# Side-chain replacements in a nanobody designed against a bacterial ubiquitin-like domain-containing protein

Target sequence: MTAPFVTNLRSGSDRPIQVGNGDGQVLRMRAQVASMWDAIRIDASPEATVREVKLAALERLVPDSFPPDQYAVKLRGFEVLDENSTVTDAGAVDGSIFLILDRRRRPTR

Starting nanobody (VHH) sequence: QLQLVESGGGLVQAGGSMRLSCAASRNINDLMIGWHRQAPGKQRELVAKITEESIYYADSVKGRFTISRDNTKNTVYLQMNSLKVEDTAVYYCAALDLNTGETYWGQGTQVTVSS

This is the structural model for those sequences.
């Protein structure tokens, strides 16, 4: 039986993408791309950067993406201004979701 | 935990009108809510979306469809006018929580436009 097209738990069917190469515990998180209405699962080393998570999500979900600087990354409603910071320094914990938004595609402008 | 309850689909003749409703189980102020559609053999496409601050329409529906919200009823509407056969699709309501990044999808409602 094929799953419904608006499938249940889309991100739950794929293997997590590994980000960062450190030894040790990973943070199990998701990166949501708002324009695609979709997310990927990520296993991030604590030293992985927010930019690395952003790029992994864009590469997987947005094959013809605009340049990465056209997208913002938010955590718990606030933009991460320094994307070279580590995911932990940006405030990510296990279960966090980074939200990736197109800076230029605001519908009412 | 957010539930979306869609209503309003059905059969309509070309040139006709139809309104879809999407009722959320909680306050919608911090949600981006969108209508998506999928025709047979096609990929799902965003039709319209609305936040507290902005509205977007796909070019294929601009001028014919109107998205609106009623915060007191936690409901988003899609008014579809001047319907064409190519508007035939399953229409899905979706919400993205702008604080958490979580997404939620309705079960979809069929819209069929006959010539």
């Amino acid at each position: 039986m094929t799953a419904p097209f608006v499938t249940n738990l889309r991100s739950g069917s794929d293997r997590p993408i590994q980000v960062g190469n450190g030894d040790g515990q990973v943070l199990r998180m998701r990166a949501q791309v708002a324009s695609m209405w979709d997310a990927i699962r990520i296993d991030a080393s604590p030293e992985a950067t927010v930019r690395e998570v952003k790029l992994a999500a864009l590469e997987r979900l947005v094959p013809d993406s605009f340049p990465p600087d056209q997208y913002a990354v938010k955590l718990r409603g606030f933009e991460v201004l320094d994307e070279n910071s580590t995911v932990t320094d940006a405030g990510a914990v296990d279960g966090s979701i980074f939200l990736i938004l197109d800076r230029r595609r605001r519908p009412t402008r | 935990q957010l539930q979306l309850v869609e209503s309003g689909g059905g059969l309509v003749q070309a040139g006709g009108s139809m309104r879809l409703s999407c009722a959320a189980s909680r306050n919608i102020n911090d949600l981006m809510i969108g209508w998506h559609r999928q025709a047979p053999g096609k990929q799902r496409e965003l039709v319209a979306k609305i936040t507290e601050e902005s509205i977007y329409y796909a070019d294929s529906v601009k001028g014919r469809f109107t998205i609106s919200r009623d915060n007191t009823k936690n409901t988003v509407y899609l008014q579809m006018n001047s319907l064409k056969v190519e508007d035939t699709a399953v229409y899905y309501c979706a919400a993205l929580d702008l604080n958490t990044g979580e997404t939620y999808w309705g079960q979809g409602t069929q819209v069929t436009v006959s010539s």

The site on the ubiquitin-like domain-containing protein comprised strand residues, including Arg30, Gln32, Trp37, Lys74, Ile97 and Leu99, together with helical residues such as Phe5 and Ala34 and loop residues such as Gly77, Arg105 and Pro107. The starting binder met it with its three complementarity-determining regions (CDRs) and part of its framework. Numbering is sequential along each chain and follows no antibody scheme.

All structures and binding outcomes described here were computed, and none came from an assay. Each round altered the current lead, meaning the best design up to that point, and was judged against it.

## CDR2 and the target's C-terminal tail

The first round examined serine 54 to arginine. Predicted binding was greatly diminished by it. Binder Ser54 had rested against target Pro107, whereas the variant could not be placed reliably on the target. Pro107 lies in an arginine-rich tail, which may have repelled the added positive charge.

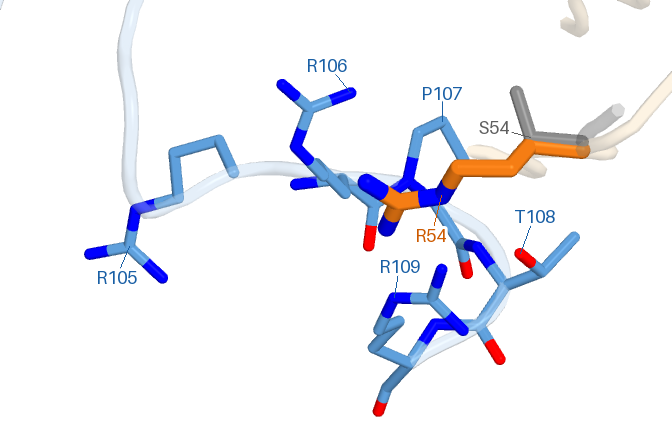
Serine 54 to arginine, overlaid on the earlier pose near target Arg105 to Arg109, with the old side chain gray, the new one orange and target residues blue. Each close-up shows one of several predicted models, with close polar atoms joined by dashes; some don't hold up in repeat predictions, and the text doesn't count them.

## CDR3 and the target's strands

Following threonine 103 to serine, the complex showed improved binding in the model, and the variant became the current lead. Both side chains only grazed target Gln32, but elsewhere binder Lys49 gained packing against target Trp37. Serine keeps the hydroxyl of threonine without its methyl group, which may have let the binder settle more comfortably.

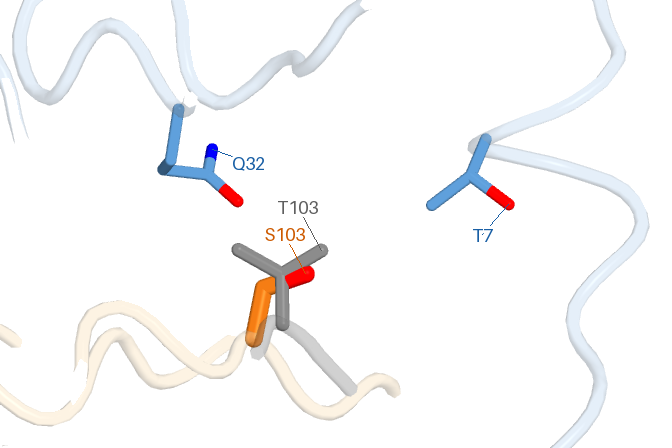
Threonine 103 to serine, with target Thr7 and Gln32.

Predicted binding after leucine 96 to serine and serine 103 to glutamine was far worse than that of the current lead. Binder Leu96 had packed against target Gln32, Ala34, Trp37 and Leu99, while Ser103 had brushed target Gln32. The variant had no dependable pose. Losing a central hydrophobic side chain was a plausible cause, although the two replacements were not separated.

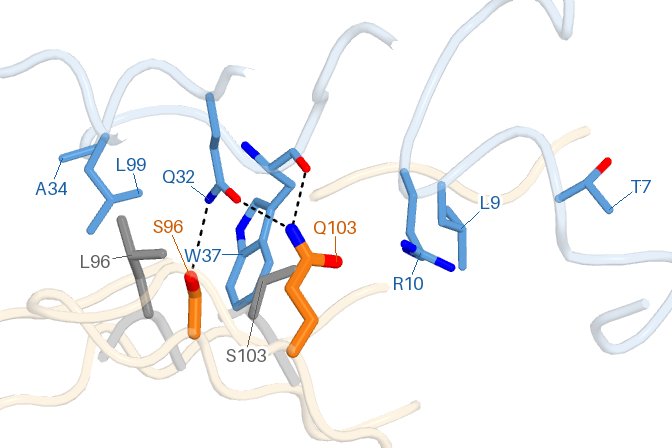
Leucine 96 to serine and serine 103 to glutamine, with target residues including Gln32, Ala34, Trp37 and Leu99.

In silico, the affinity of the alanine 95 to phenylalanine variant was about on par with the current lead, which was retained. Either residue made only marginal contact with target Trp37, so the ring added no evident packing. The pose shifted, parting binder Tyr92 from target Phe5 and binder Leu96 from target Leu99.

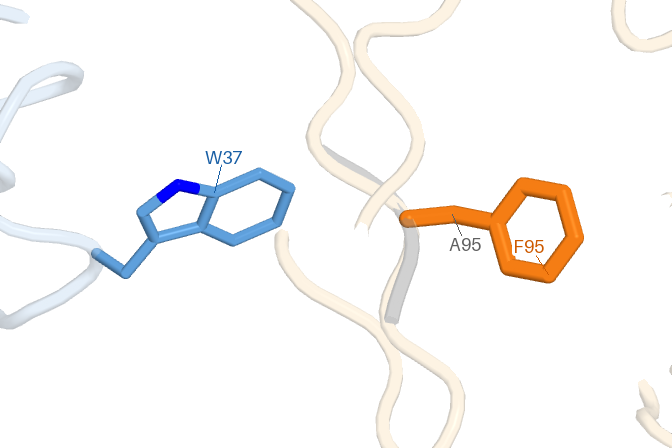
Alanine 95 to phenylalanine, with target Trp37.

## The target loops at Gly77 and Pro107

The next round examined asparagine 99 to serine in CDR3. Modelled binding was sharply reduced. Binder Asn99 had formed a backbone-to-backbone hydrogen bond with target Gly77, and no reliable arrangement emerged for the variant. Serine offers the same backbone groups, so the contact alone did not explain the loss; the asparagine side chain may have helped shape the loop.

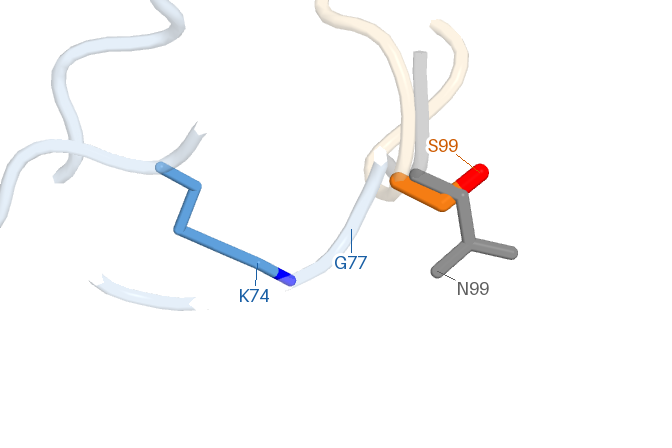
Asparagine 99 to serine, overlaid on the earlier pose, with target Lys74 and Gly77.

Following glutamate 53 to tyrosine in CDR2, the complex showed severely impaired predicted binding. Binder Glu53 had only skimmed target Pro107, yet the variant's placement became uncertain. Removing a negative charge near the basic tail, or adding a bulky ring there, could have been responsible.

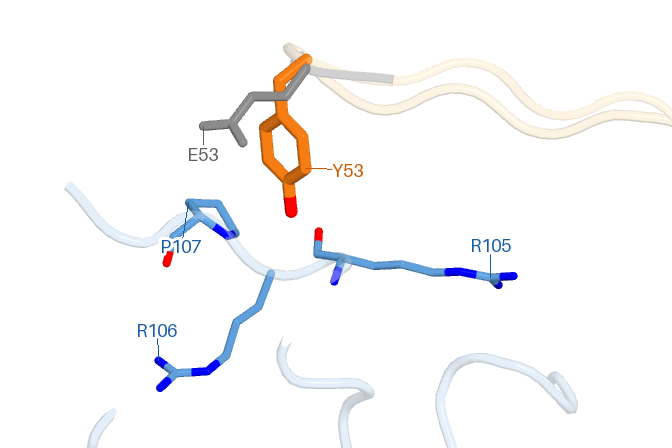
Glutamate 53 to tyrosine, overlaid on the earlier pose, with target Arg105, Arg106 and Pro107.

## CDR3 near target Arg30, Gln32 and Ile97

Computed binding after glycine 101 to leucine was far worse than that of the current lead. Binder Gly101 had lightly touched target Gln32, Ile97 and Leu99. The leucine instead packed against target Ala39, Ile40 and Arg41 in a different pose, suggesting that the original arrangement depended on the small size or backbone freedom of glycine.

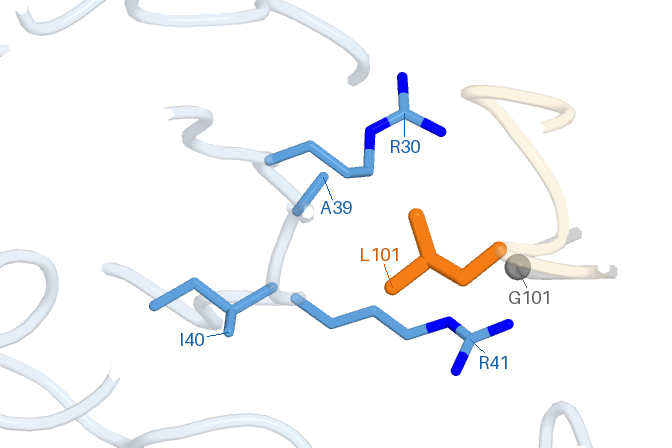
Glycine 101 to leucine, with the old binder overlaid on the new pose beside target Arg30, Ala39, Ile40 and Arg41.

In silico, the affinity of the serine 103 to isoleucine variant declined steeply relative to the current lead. The serine had been in slight contact with target Gln32, and the variant found no convincing pose. Isoleucine, like the original threonine, branches at the beta carbon, and such bulk may have fitted poorly here.

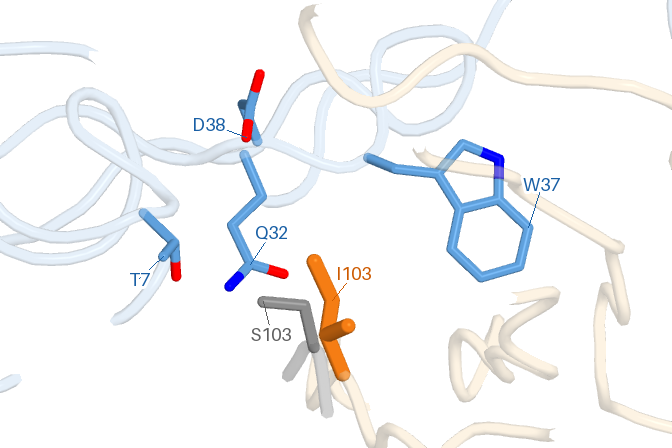
Serine 103 to isoleucine, with target Thr7, Gln32, Trp37 and Asp38.

Glutamate 102 to arginine was examined next. Predicted binding was diminished by it. Binder Glu102 had formed a salt bridge with target Arg30 and packed against target Ile97. The arginine held no consistent contact, and the binder adopted another pose, as might be expected when an attractive pair becomes two positive charges.

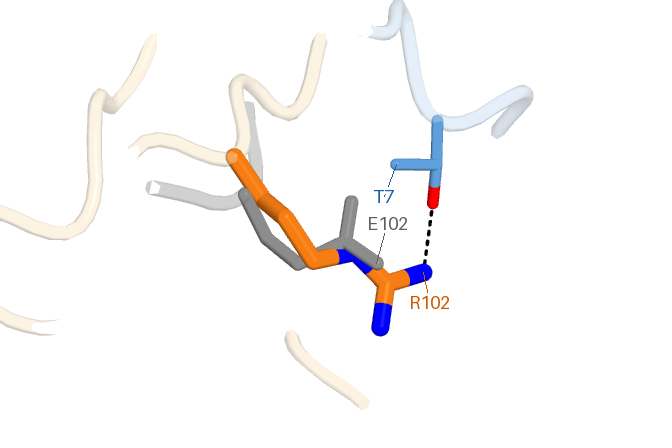
Glutamate 102 to arginine, with the old binder overlaid on the new pose beside target Thr7.

## CDR2 near target Arg105

Following lysine 49 to tyrosine in CDR2 and glycine 101 to serine in CDR3, the modelled complex showed impaired binding. Binder Lys49 had lain against target Trp37, close to the like charge of target Arg105, whereas the tyrosine only grazed these residues and target Ser35. Binder Ser101 packed against target Ile97, which glycine had merely brushed, but the pose shifted and binder Leu96 lost target Leu99. Any relief of charge repulsion was apparently outweighed, though neither replacement could be blamed alone.

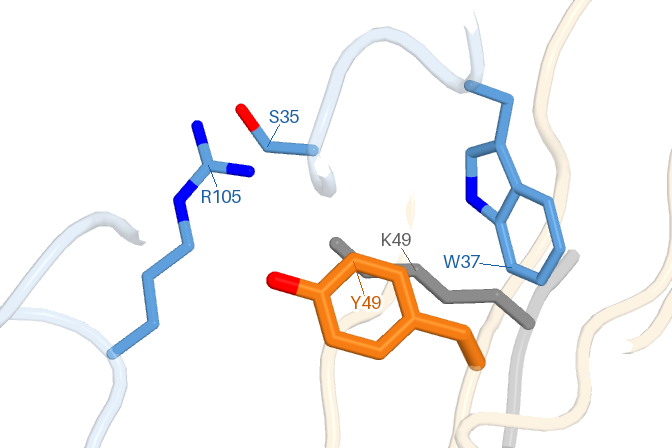
Lysine 49 to tyrosine, with target Ser35, Trp37 and Arg105.

Predicted binding after serine 54 to glutamate was better than that of the current lead, and the replacement was carried forward with Ser103. By this stage binder Ser54 had no persistent target contact; the glutamate lightly touched target Arg105 in a shifted pose. Together with the loss seen for arginine at this position, the gain suggested attraction to the basic tail, which can act without close packing.

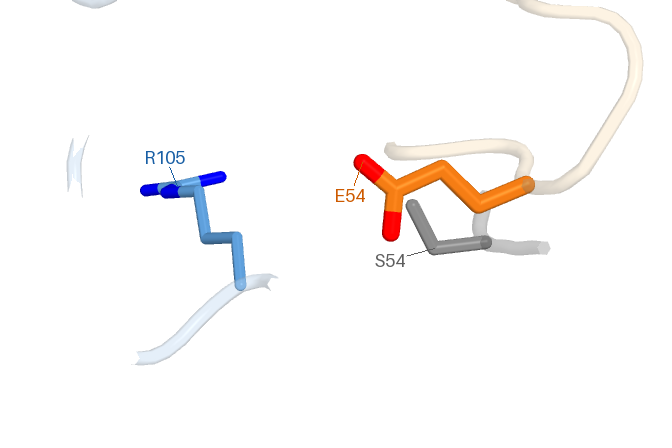
Serine 54 to glutamate, with target Arg105.

## CDR3 and CDR1 at the face bearing target Trp37

In silico, the affinity of the variant combining alanine 95 to proline with glycine 101 to proline fell far below that of the current lead. Binder Ala95 had grazed target Trp37, and binder Gly101 had grazed target Gln32, Ile97 and Leu99. No trustworthy pose remained. Proline restricts the backbone and removes its amide hydrogen, so either replacement could have distorted CDR3.

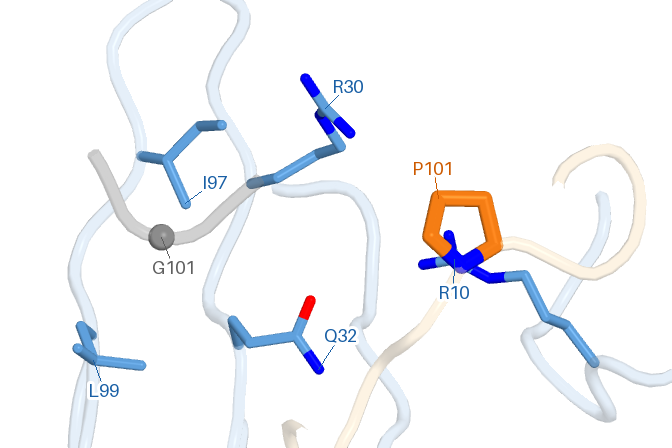
Glycine 101 to proline, overlaid on the earlier pose, with target Arg10, Arg30, Gln32, Ile97 and Leu99.

Glycine 101 to leucine was then examined in the lead carrying Glu54. Predicted binding was again greatly diminished. The binder changed pose, exchanging the light contacts of glycine for leucine packing against target Ala39, Ile40 and Arg41. The improvement in CDR2 had evidently not made this position more tolerant.

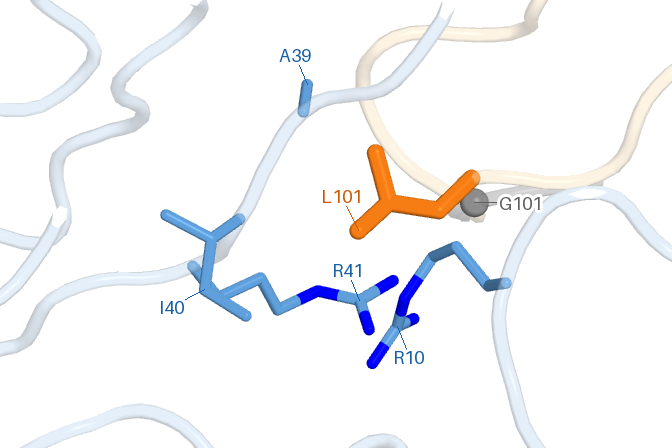
Glycine 101 to leucine, with the old binder overlaid on the new pose beside target Arg10, Ala39, Ile40 and Arg41.

Following alanine 94 to tryptophan and asparagine 99 to glutamine, the complex showed much poorer computed binding. Binder Ala94 had packed against target Trp37, and binder Asn99 had made the backbone hydrogen bond to target Gly77. The variant could not be positioned with confidence. Crowding at target Trp37 and an altered loop shape were both possible, and this round did not distinguish them.

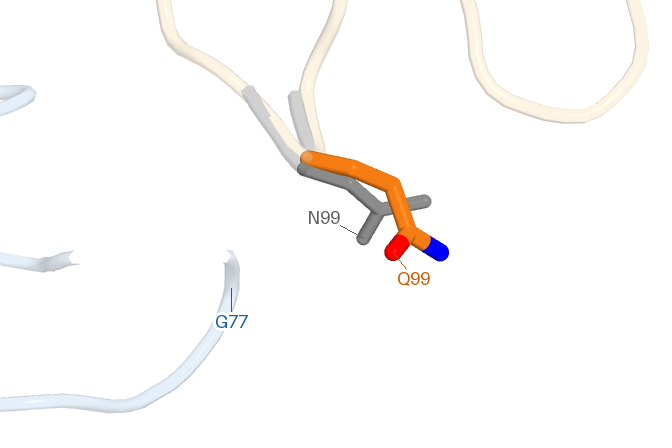
Asparagine 99 to glutamine, overlaid on the earlier pose, with target Gly77.

Modelled binding after asparagine 29 to aspartate in CDR1 and leucine 96 to isoleucine in CDR3 was better than that of the current lead, and both were kept. Binder residue 29 had no stable target contact before or after. Binder Ile96 preserved the packing against target Gln32, Ala34 and Trp37, but not Leu99. These contacts did not account for the gain, which could have reflected the added negative charge, the changed hydrophobic shape or both.

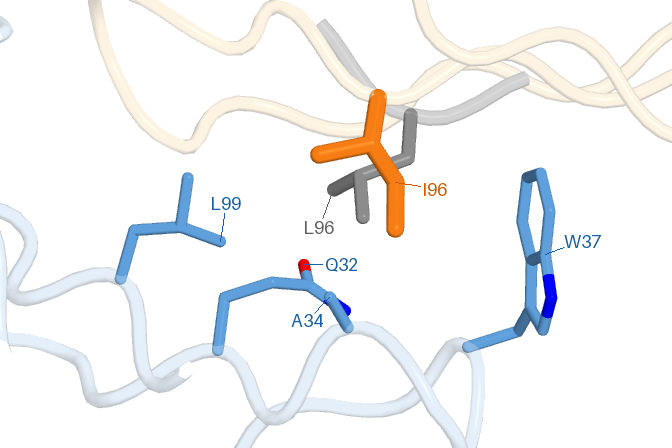
Leucine 96 to isoleucine, with target Gln32, Ala34, Trp37 and Leu99.

In silico, the affinity of the serine 103 to threonine variant, which restored the starting residue, declined greatly relative to the current lead. Binder Ser103 had by now acquired a hydrogen bond to target Gln32. Threonine kept that bond, but the pose shifted and binder Met32 lost its packing against target Ala34. The extra methyl group therefore seemed to disturb how the binder sat.

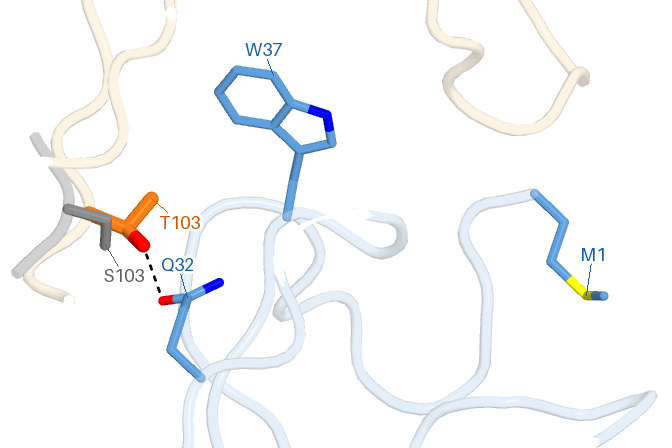
Serine 103 to threonine, with target Met1, Gln32 and Trp37.

## The interface as a whole

The best design combined asparagine 29 to aspartate, serine 54 to glutamate, leucine 96 to isoleucine and threonine 103 to serine. It was predicted to bind far better than the starting nanobody, with a confidently modelled interface.

Final nanobody sequence: QLQLVESGGGLVQAGGSMRLSCAASRNIDDLMIGWHRQAPGKQRELVAKITEEEIYYADSVKGRFTISRDNTKNTVYLQMNSLKVEDTAVYYCAAIDLNTGESYWGQGTQVTVSS

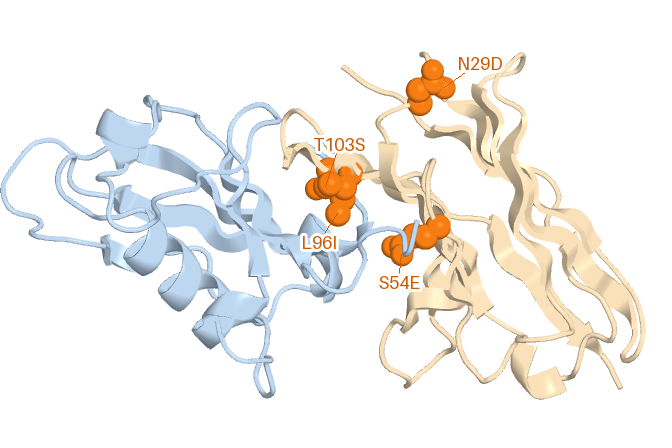
The whole final complex, with the target pale blue, the binder pale orange and side chains that differ from the start as orange spheres.

The predictions favored a binder that surrounded target Trp37, here with Met32, His36, Leu46, Lys49, Ala94 and Ile96. The best design had a small side chain at 94 and a branched hydrophobic one at 96, although both positions were changed only in paired replacements. Binder Trp105 added packing against target Ala3 and Phe5.

Around this core, the predictions favored an acidic binder residue at 102 to pair with target Arg30, a compact serine at 103 to bond with target Gln32, and glycine at 101. Asparagine was preferred at 99, in the stretch where binder Leu98 and Asn99 made backbone hydrogen bonds to target Lys74 and Gly77, respectively. Glutamates at binder positions 53 and 54 suited the target's basic tail. The binder changes to avoid were arginine at 54 or 102, tyrosine at 53, serine at 99, leucine at 101, beta-branched residues at 103 and the pair of prolines at 95 and 101.